Designing an antibody Fv against a molybdopterin synthase sulfur carrier subunit

The target was the sulfur carrier subunit of molybdopterin synthase from a Chloroflexota bacterium. The site lay across several of its strands, with neighbouring loops and a short helical stretch.

Target sequence: MACVYIPSLMQKLSNGISQIEVDGQNVREVIDNLDLKFPGIKDKLVENKGPIPKLKSSISVAVDGQITNVGLIQKISPNCEIHFLPAIAGGS

Starting heavy and light variable domains: VH: EVQLQESGAELMKPGASVKISCKATGYTKGVHPIEWIKQRPGHSLEWIGEIYAQVGVPYYNEKVKGKVTFTADASSNTAYMQLSSLTSEDSAVYYCAREKRGKIYWGQGTTLTVSS VL: DIELTQSPATLSVTPGDSVSLSCRASQSVDKFLHWYQQKSHESPRLLIKYATELVSGIPSRFSGSGSGTDFTLSINSVETEDFGVYFCQQTYVLPKTFGGGTKLDIK

The predicted pose of the binder on its target:
């Protein structure tokens, strides 16, 4: 189980829920299981325009507080924290 | 060993603005947000909101409608809360806090006094 | 906003008594309910996370129970250091909210 922090920009899709436990062995599975609970949230996180689904370029994912660059295939440890964040170019 | 150090006590006049700082040490690369909490004397705690300092994304409790602005300086691991148009209702202790993996770390609190 | 109602508002006890403090949410907060202790002029101290998980370093006389809307903090055999105000907090739905507190006084 991973503890998922749902960002404020997606709060409407989760009916205001900010934390939830979700199963999954990687980011993709976590997003799939999150979408089962909140239909439509996957479409805000994942782009299916190419041959392989990818995280939207506007979205960063952090696992245990560190932004990861491998996207949907990022492996998930039990009891990890997952944050979905807007990706901001420059100036951090 | 996360530590949060807030700026010192402030005495302000009604109508002024004030900026309170919260510097984090011991957790410099993570994205866990800095949260802000207000407590008036003898009252409960009121969650004001949070900011993801590494990306500069704030979330505000609707109850603080334009009263509060969060900013952050990721290079110094410092979050700021600005309160505007101060009234006596803004007199309180203001805490910053940060959760990481179910642990929560609190600043020492900043006492704001708005005297007429 | 999710409203957390704590009862009683004040509880006067003698050291050695066992007590239970109630927190009721206006809608389900699942397990995302946390308990804090606050002593005069101090920052809040987290006691119980996720309704039932005792925080490392907190005495085992503290325990939490409940899920959904009804939660209880129990203190078995109150000690003099336990007097103060206890708050519940939910983190399930933004904005995060706190209960009004229960003051635990010495009798």
């Amino acid at each position: 189980m991973a503890c998922v922090y749902i960002p404020s920009l997606m709060q409407k899709l989760s009916n205001g829920i900010s934390q939830i436990e979700v199963d999954g062995q990687n980011v993709r599975e976590v997003i799939d299981n999150l979408d089962l609970k909140f239909p439509g949230i996957k479409d805000k996180l994942v782009e299916n325009k190419g041959p392989i689904p990818k995280l939207k370029s506007s979205i960063s994912v952090a696992v245990d507080g560190q932004i990861t660059n491998v996207g949907l295939i990022q492996k998930i440890s039990p009891n990890c924290e997952i944050h979905f964040l807007p990706a901001i170019a420059g100036g951090s | 060993e996360v530590q949060l150090q807030e700026s010192g006590a402030e005495l302000m006049k009604p109508g002024a603005s004030v900026k309170i700082s919260c510097k984090a040490t011991g957790y410099t690369k993570g994205v866990h947000p800095i949260e802000w909490i207000k407590q008036r004397p003898g009252h409960s705690l009121e969650w004001i909101g949070e900011i993801y300092a590494q990306v500069g994304v704030p979330y505000y409790n609707e109850k603080v409608k334009g009263k509060v602005t969060f900013t952050a300086d990721a290079s110094s691991n410092t979050a700021y809360m600005q309160l505007s148009s101060l009234t006596s209702e803004d007199s309180a202790v203001y805490y910053c806090a940060r959760e990481k993996r179910g642990k929560i770390y609190w600043g020492q609190g900043t006492t704001l006094t708005v005297s007429s | 906003d999710i409203e957390l109602t704590q009862s009683p508002a004040t509880l006067s006890v003698t050291p050695g008594d066992s007590v239970s403090l109630s927190c009721r949410a206006s809608q389900s907060v699942d397990k995302f309910l946390h308990w804090y202790q606050q002593k005069s002029h101090e920052s809040p101290r987290l006691l119980i996370k996720y309704a039932t998980e005792l925080v490392s370093g907190i005495p085992s006389r503290f325990s939490g129970s409940g899920s959904g809307t009804d939660f209880t903090l129990s203190i078995n055999s109150v000690e003099t250091e336990d007097f103060g105000v206890y708050f519940c907090q939910q983190t399930y739905v933004l904005p995060k909210t706190f209960g009004g507190g229960t003051k635990l006084d010495i009798k």

Numbering runs sequentially along each chain rather than by an antibody scheme. Binder residues are labelled heavy or light, and all others belong to the target. No binder was made or tested; structures and binding effects alike were computed. Each mutant was built on the best design so far, called the working design, and compared with it.

Mutant 1. Heavy Tyr52Pro + light Lys31Val changed both chains. Heavy Tyr52, in CDR-H2, had hydrogen-bonded to His83 and packed against His83 and Leu85, while light Lys31, in CDR-L1, had formed a salt bridge with Glu21. Predicted affinity fell far below that of the working design. No reliable binding mode emerged. Neither new side chain could supply the old polar interaction, but their shares of the loss could not be separated.

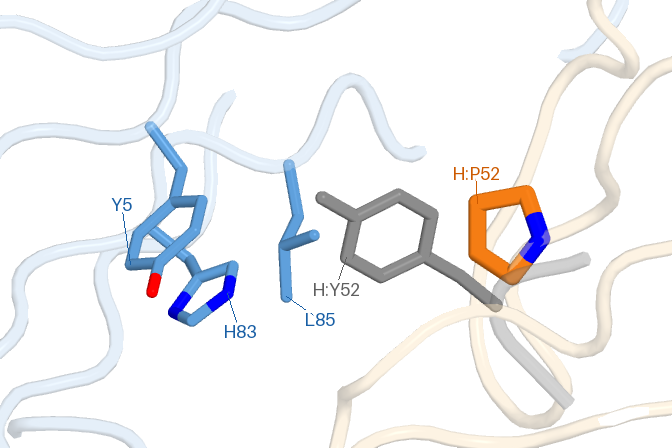
Heavy Tyr52Pro near Tyr5, His83 and Leu85, with the old side chain gray, the new one orange and target residues blue. Dashes in these pictures mark polar contacts in a single prediction; a bond that most other predictions lack is treated as absent in the text.

Mutant 2. Light Phe32Arg replaced a CDR-L1 ring that had rested on Gln19 and Ile20. Put simply, the mutant was predicted to stick about as tightly as before, and it was not kept. The arginine hydrogen-bonded to Gln19 and formed a salt bridge with Glu21, while light Lys31 lost its own. One positive charge had apparently just displaced another.

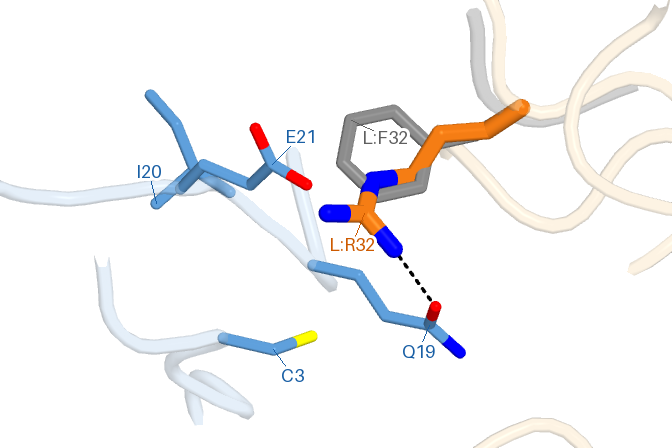
Light Phe32Arg with Cys3, Gln19, Ile20 and Glu21.

Mutant 3. Light Phe32Tyr + light Tyr92Phe added a hydroxyl to the ring on Gln19 and Ile20 and removed one in CDR-L3. Light Tyr92 had packed on Ile17 and hydrogen-bonded to Ser18 through its backbone. In computed binding, this was neither a gain nor a loss, and the working design stood. Light Tyr32 bonded to the Glu21 backbone and light Tyr50 to Gln19, while light Phe92 kept the Ile17 packing and backbone pairing with Ser18. The rings probably mattered more than their hydroxyls.

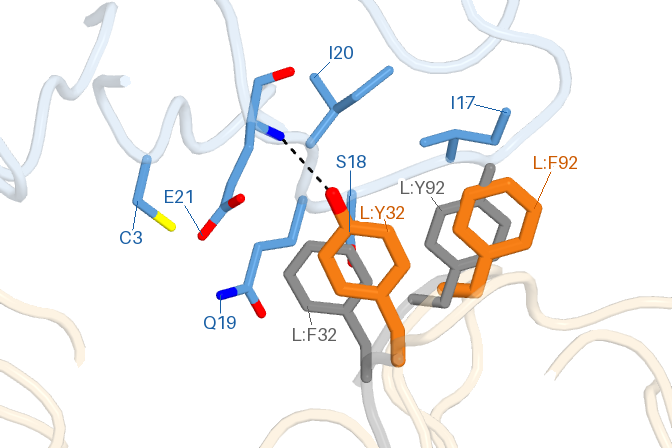
Light Phe32Tyr + light Tyr92Phe with Cys3 and the stretch from Ile17 to Glu21.

Mutant 4. Heavy Pro33Asp + light Val93Arg introduced charges. Heavy Pro33, in CDR-H1, had only grazed His83, and light Val93 had packed on Gly16 and Ile17. In the model, the pair left the binder worse at binding, with no dependable placement on the target. Losing the proline's rigidity or putting a charge on a nonpolar contact could each have contributed.

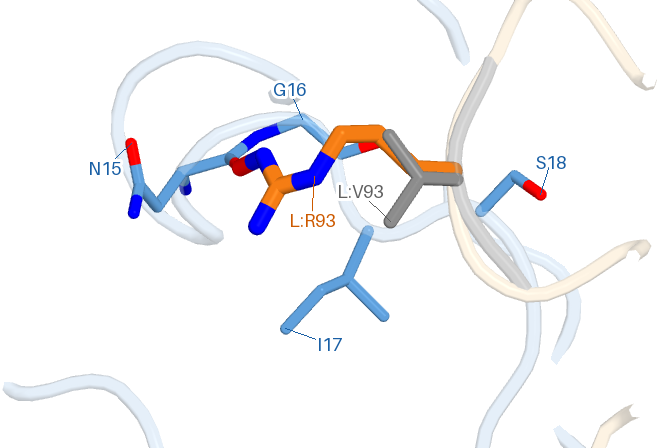
Light Val93Arg beside Asn15, Gly16, Ile17 and Ser18.

Mutant 5. Heavy Tyr52Asp + light Tyr50Gly removed the ring on His83 and Leu85 and a CDR-L2 ring that had brushed Tyr5 and Gln19. The mutant underperformed the working design in predicted binding. Its position on the target was uncertain. A short, charged aspartate would cover Leu85 poorly, although the glycine might also have loosened its loop.

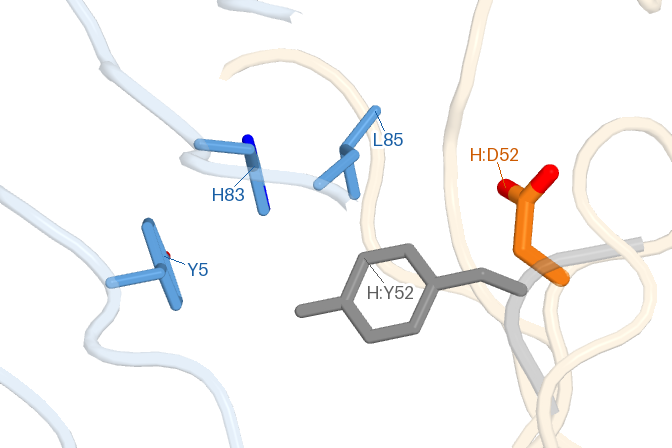
Heavy Tyr52Asp near Tyr5, His83 and Leu85.

Mutant 6. Heavy Tyr27His + light Tyr92Trp altered a residue with no lasting target contact and enlarged the ring on Ile17. Predicted affinity declined from the working design. No convincing complex was obtained. Crowding by the tryptophan was plausible, but an indirect effect of the histidine could not be excluded.

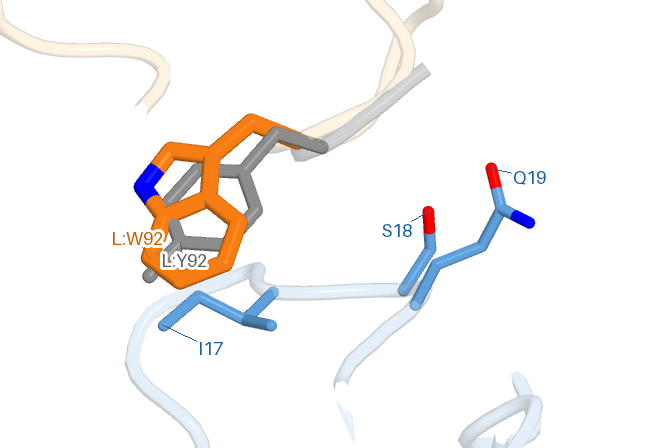
Light Tyr92Trp laid onto the earlier design's pose, with Ile17, Ser18 and Gln19.

Mutant 7. Light Phe32Met put a flexible side chain in place of the ring on Gln19 and Ile20. The binder was expected to hold on much as before, and the mutation was not adopted. The methionine made no persistent contact, and heavy Glu99 lost its hydrogen bond to Tyr5. These losses did not explain the unchanged result, though they suggested that the ring was dispensable.

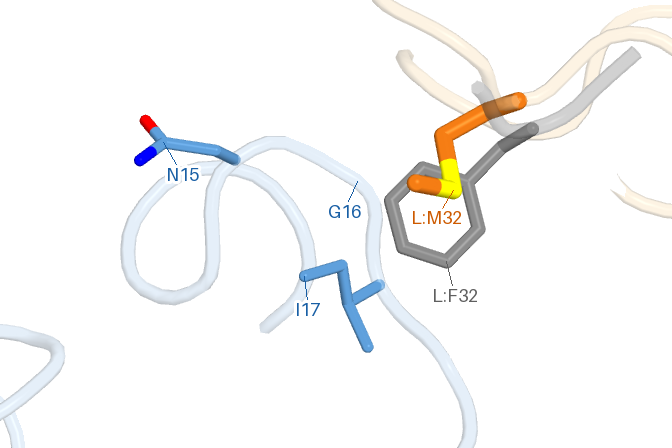
Light Phe32Met, with the old binder laid onto the new pose and Asn15, Gly16 and Ile17 drawn.

Mutant 8. Heavy Tyr59Thr + light Tyr92Asp shortened the side chains that had packed on Ser8 and Ile17, respectively. In modelled binding, this was a large step backward. The binder could not be placed with confidence. Aspartate would be a poor partner for the nonpolar Ile17, but either lost ring might have been responsible.

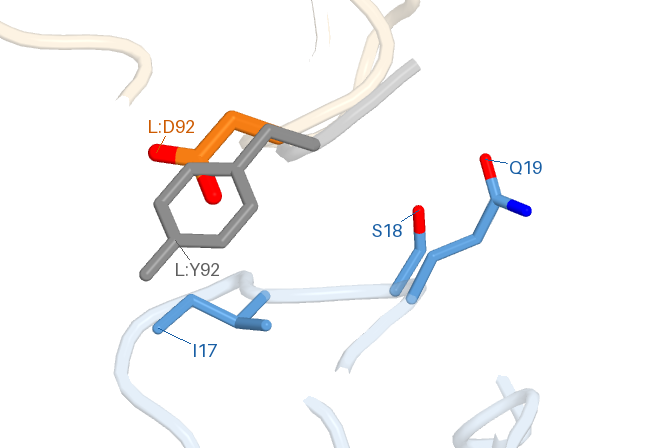
Light Tyr92Asp laid onto the earlier design's pose, with Ile17, Ser18 and Gln19.

Mutant 9. Heavy Arg101Lys + light Val93Gln changed both CDR3 loops. Heavy Arg101 had formed a salt bridge with Asp64 and a backbone hydrogen bond to Glu81, and light Val93 had lain against Gly16 and Ile17. The model left the binder no better or worse, so neither mutation was kept. The lysine made no stable contact, and heavy Val31 lost its bond to Gly65. The glutamine reached the Asn15 backbone, and new heavy-chain packing on His83 and Pro86 may also have compensated.

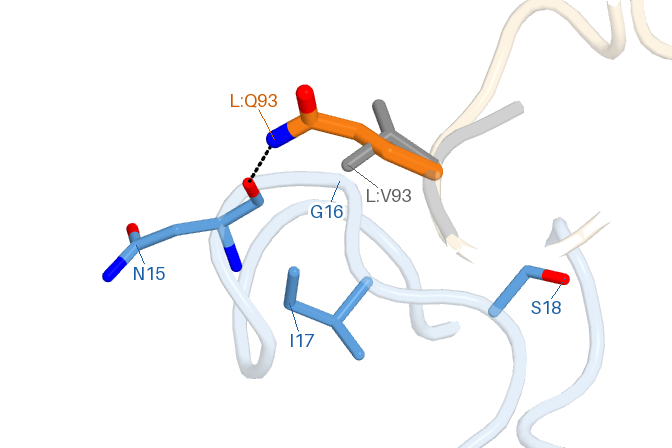
Light Val93Gln beside Asn15, Gly16, Ile17 and Ser18.

Mutant 10. Heavy His32Tyr replaced a CDR-H1 residue that had hydrogen-bonded to Glu81. The mutant outperformed the working design in predicted binding and took its place. The tyrosine bonded to the backbone of Asp64 and Gly65 and took over packing on Gly65 from heavy Val31; light Tyr50 also bonded to Gln19. The longer side chain probably suited this loop because glycine leaves the backbone accessible to a ring and its hydroxyl.

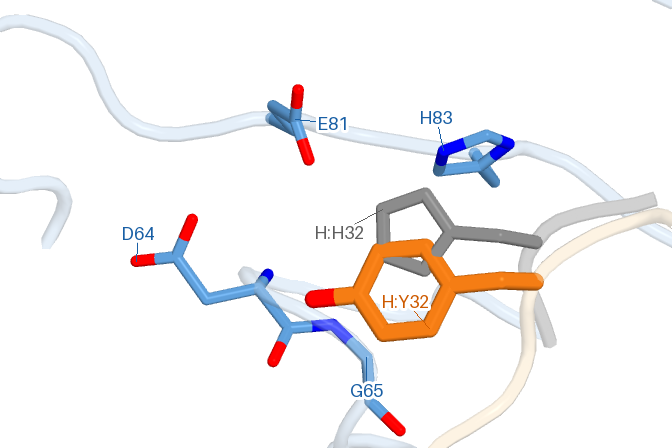
Heavy His32Tyr with Asp64, Gly65, Glu81 and His83.

Mutant 11. Light Tyr92Trp was now tried alone, at the position that had packed on Ile17 and paired with Ser18. Computed affinity dropped below that of the working design. The binder adopted a different pose, with the tryptophan against Lys12. The larger ring apparently did not fit the original arrangement, which might also account for mutant 6.

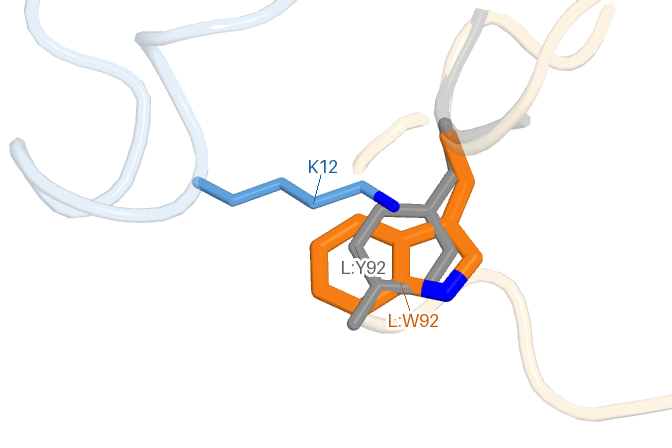
Light Tyr92Trp near Lys12, with the old binder laid onto the new pose.

Mutant 12. Light Tyr92His + light Leu94Asn changed the same position and a leucine that had packed on Gln11 and Ser18 and paired with the Gly16 backbone. This mutant was predicted to stick far more tightly and became the working design. The histidine retained the Ile17 and Ser18 contacts and added hydrogen bonds to the Gln19 backbone. The asparagine kept the Gly16 pairing and bonded to Ser18. Compact polar side chains seemed to suit this exposed strand edge, though neither mutation could be credited alone.

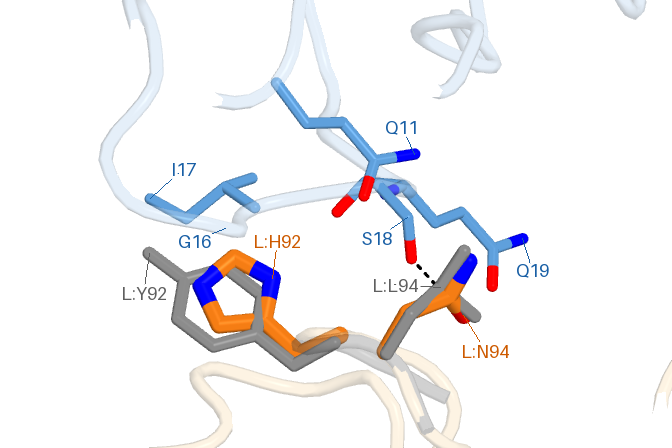
Light Tyr92His + light Leu94Asn with Gln11, Gly16, Ile17, Ser18 and Gln19.

Mutant 13. Heavy Gly30Lys + heavy Tyr52Trp enlarged a residue that had skimmed Gly65 and the ring that had bonded to His83 and covered Leu85. For predicted binding, this was a step backward. The lysine packed on Gly65, and the tryptophan still packed on His83 and Leu85 but made no hydrogen bond. That missing bond was a likely cost, although replacing glycine might also have strained CDR-H1.

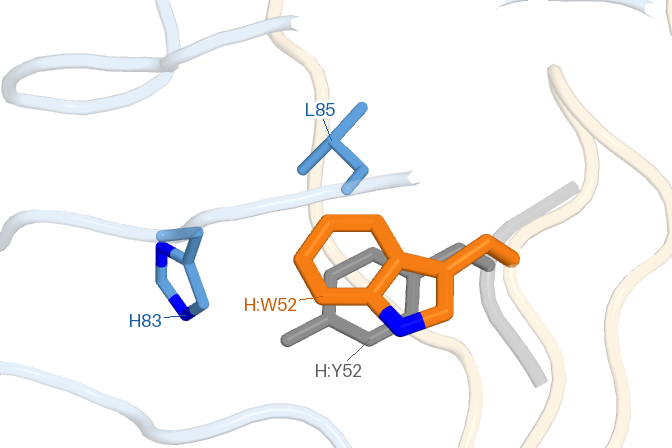
Heavy Tyr52Trp against His83 and Leu85.

Mutant 14. Heavy Val57Tyr + light Lys96Arg changed a CDR-H2 residue that by now only brushed Pro86 and a CDR-L3 residue without a regular contact. In the model, the binder became better at binding, and both mutations were carried forward. The tyrosine packed on Pro7 and Pro86 and hydrogen-bonded to the side chain and backbone of Ser8, while heavy Tyr32 gained packing on Asp64. The arginine merely grazed Tyr5 and Gln19. Aromatic rings pack well on proline, so the tyrosine was the likelier contributor, though it was not tested alone.

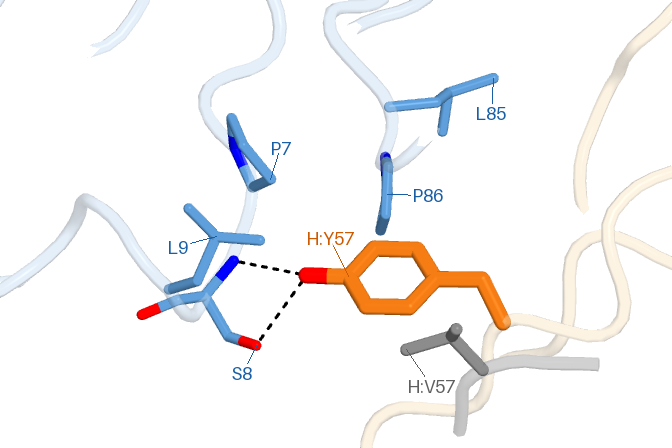
Heavy Val57Tyr with Pro7, Ser8, Leu9, Leu85 and Pro86.

Mutant 15. Heavy Tyr32Ala + heavy Tyr52Leu removed the rings that had engaged Asp64 and Gly65, and His83 and Leu85, respectively. The mutant greatly underperformed the working design in predicted binding. The alanine lost touch with the target, the leucine retained only Leu85, and heavy Tyr57 lost its hold on Pro7 and the Ser8 backbone. Contacts gained elsewhere apparently could not replace this network.

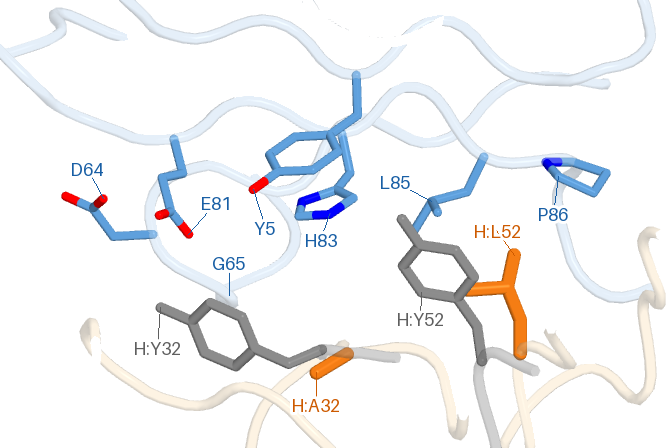
Heavy Tyr32Ala + heavy Tyr52Leu with Tyr5, Asp64, Gly65, Glu81, His83, Leu85 and Pro86.

The best design was mutant 14, carrying heavy His32Tyr + heavy Val57Tyr + light Tyr92His + light Leu94Asn + light Lys96Arg. Its interface was modelled with confidence, and it was predicted to bind far better than the starting design.

Final sequences: VH: EVQLQESGAELMKPGASVKISCKATGYTKGVYPIEWIKQRPGHSLEWIGEIYAQVGYPYYNEKVKGKVTFTADASSNTAYMQLSSLTSEDSAVYYCAREKRGKIYWGQGTTLTVSS VL: DIELTQSPATLSVTPGDSVSLSCRASQSVDKFLHWYQQKSHESPRLLIKYATELVSGIPSRFSGSGSGTDFTLSINSVETEDFGVYFCQQTHVNPRTFGGGTKLDIK

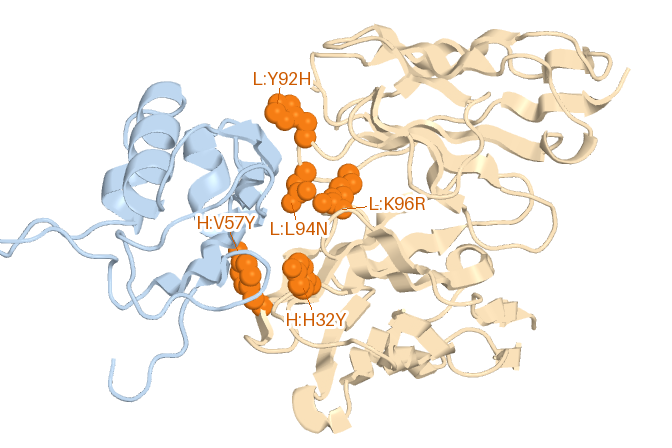
The final complex, with the target pale blue, the binder pale orange and side chains that differ from the start as orange spheres.

On the heavy chain, the predictions favored tyrosines that both packed and hydrogen-bonded: position 32 on the Asp64–Gly65 loop, position 52 on His83 and Leu85, and position 57 on Pro7, Ser8 and Pro86. On the light chain, they favored CDR-L3 backbone pairing along Gly16 to Gln19, with a compact ring at 92 and a small polar side chain at 94, best seen with histidine and asparagine together. Light position 32 tolerated varied side chains, and a second positive charge near Glu21 brought no predicted gain.

The predictions argued against tryptophan at light 92 and, less directly, aspartate there. They also cautioned against replacing heavy Tyr52, since every such mutant fared worse, although each carried a second mutation.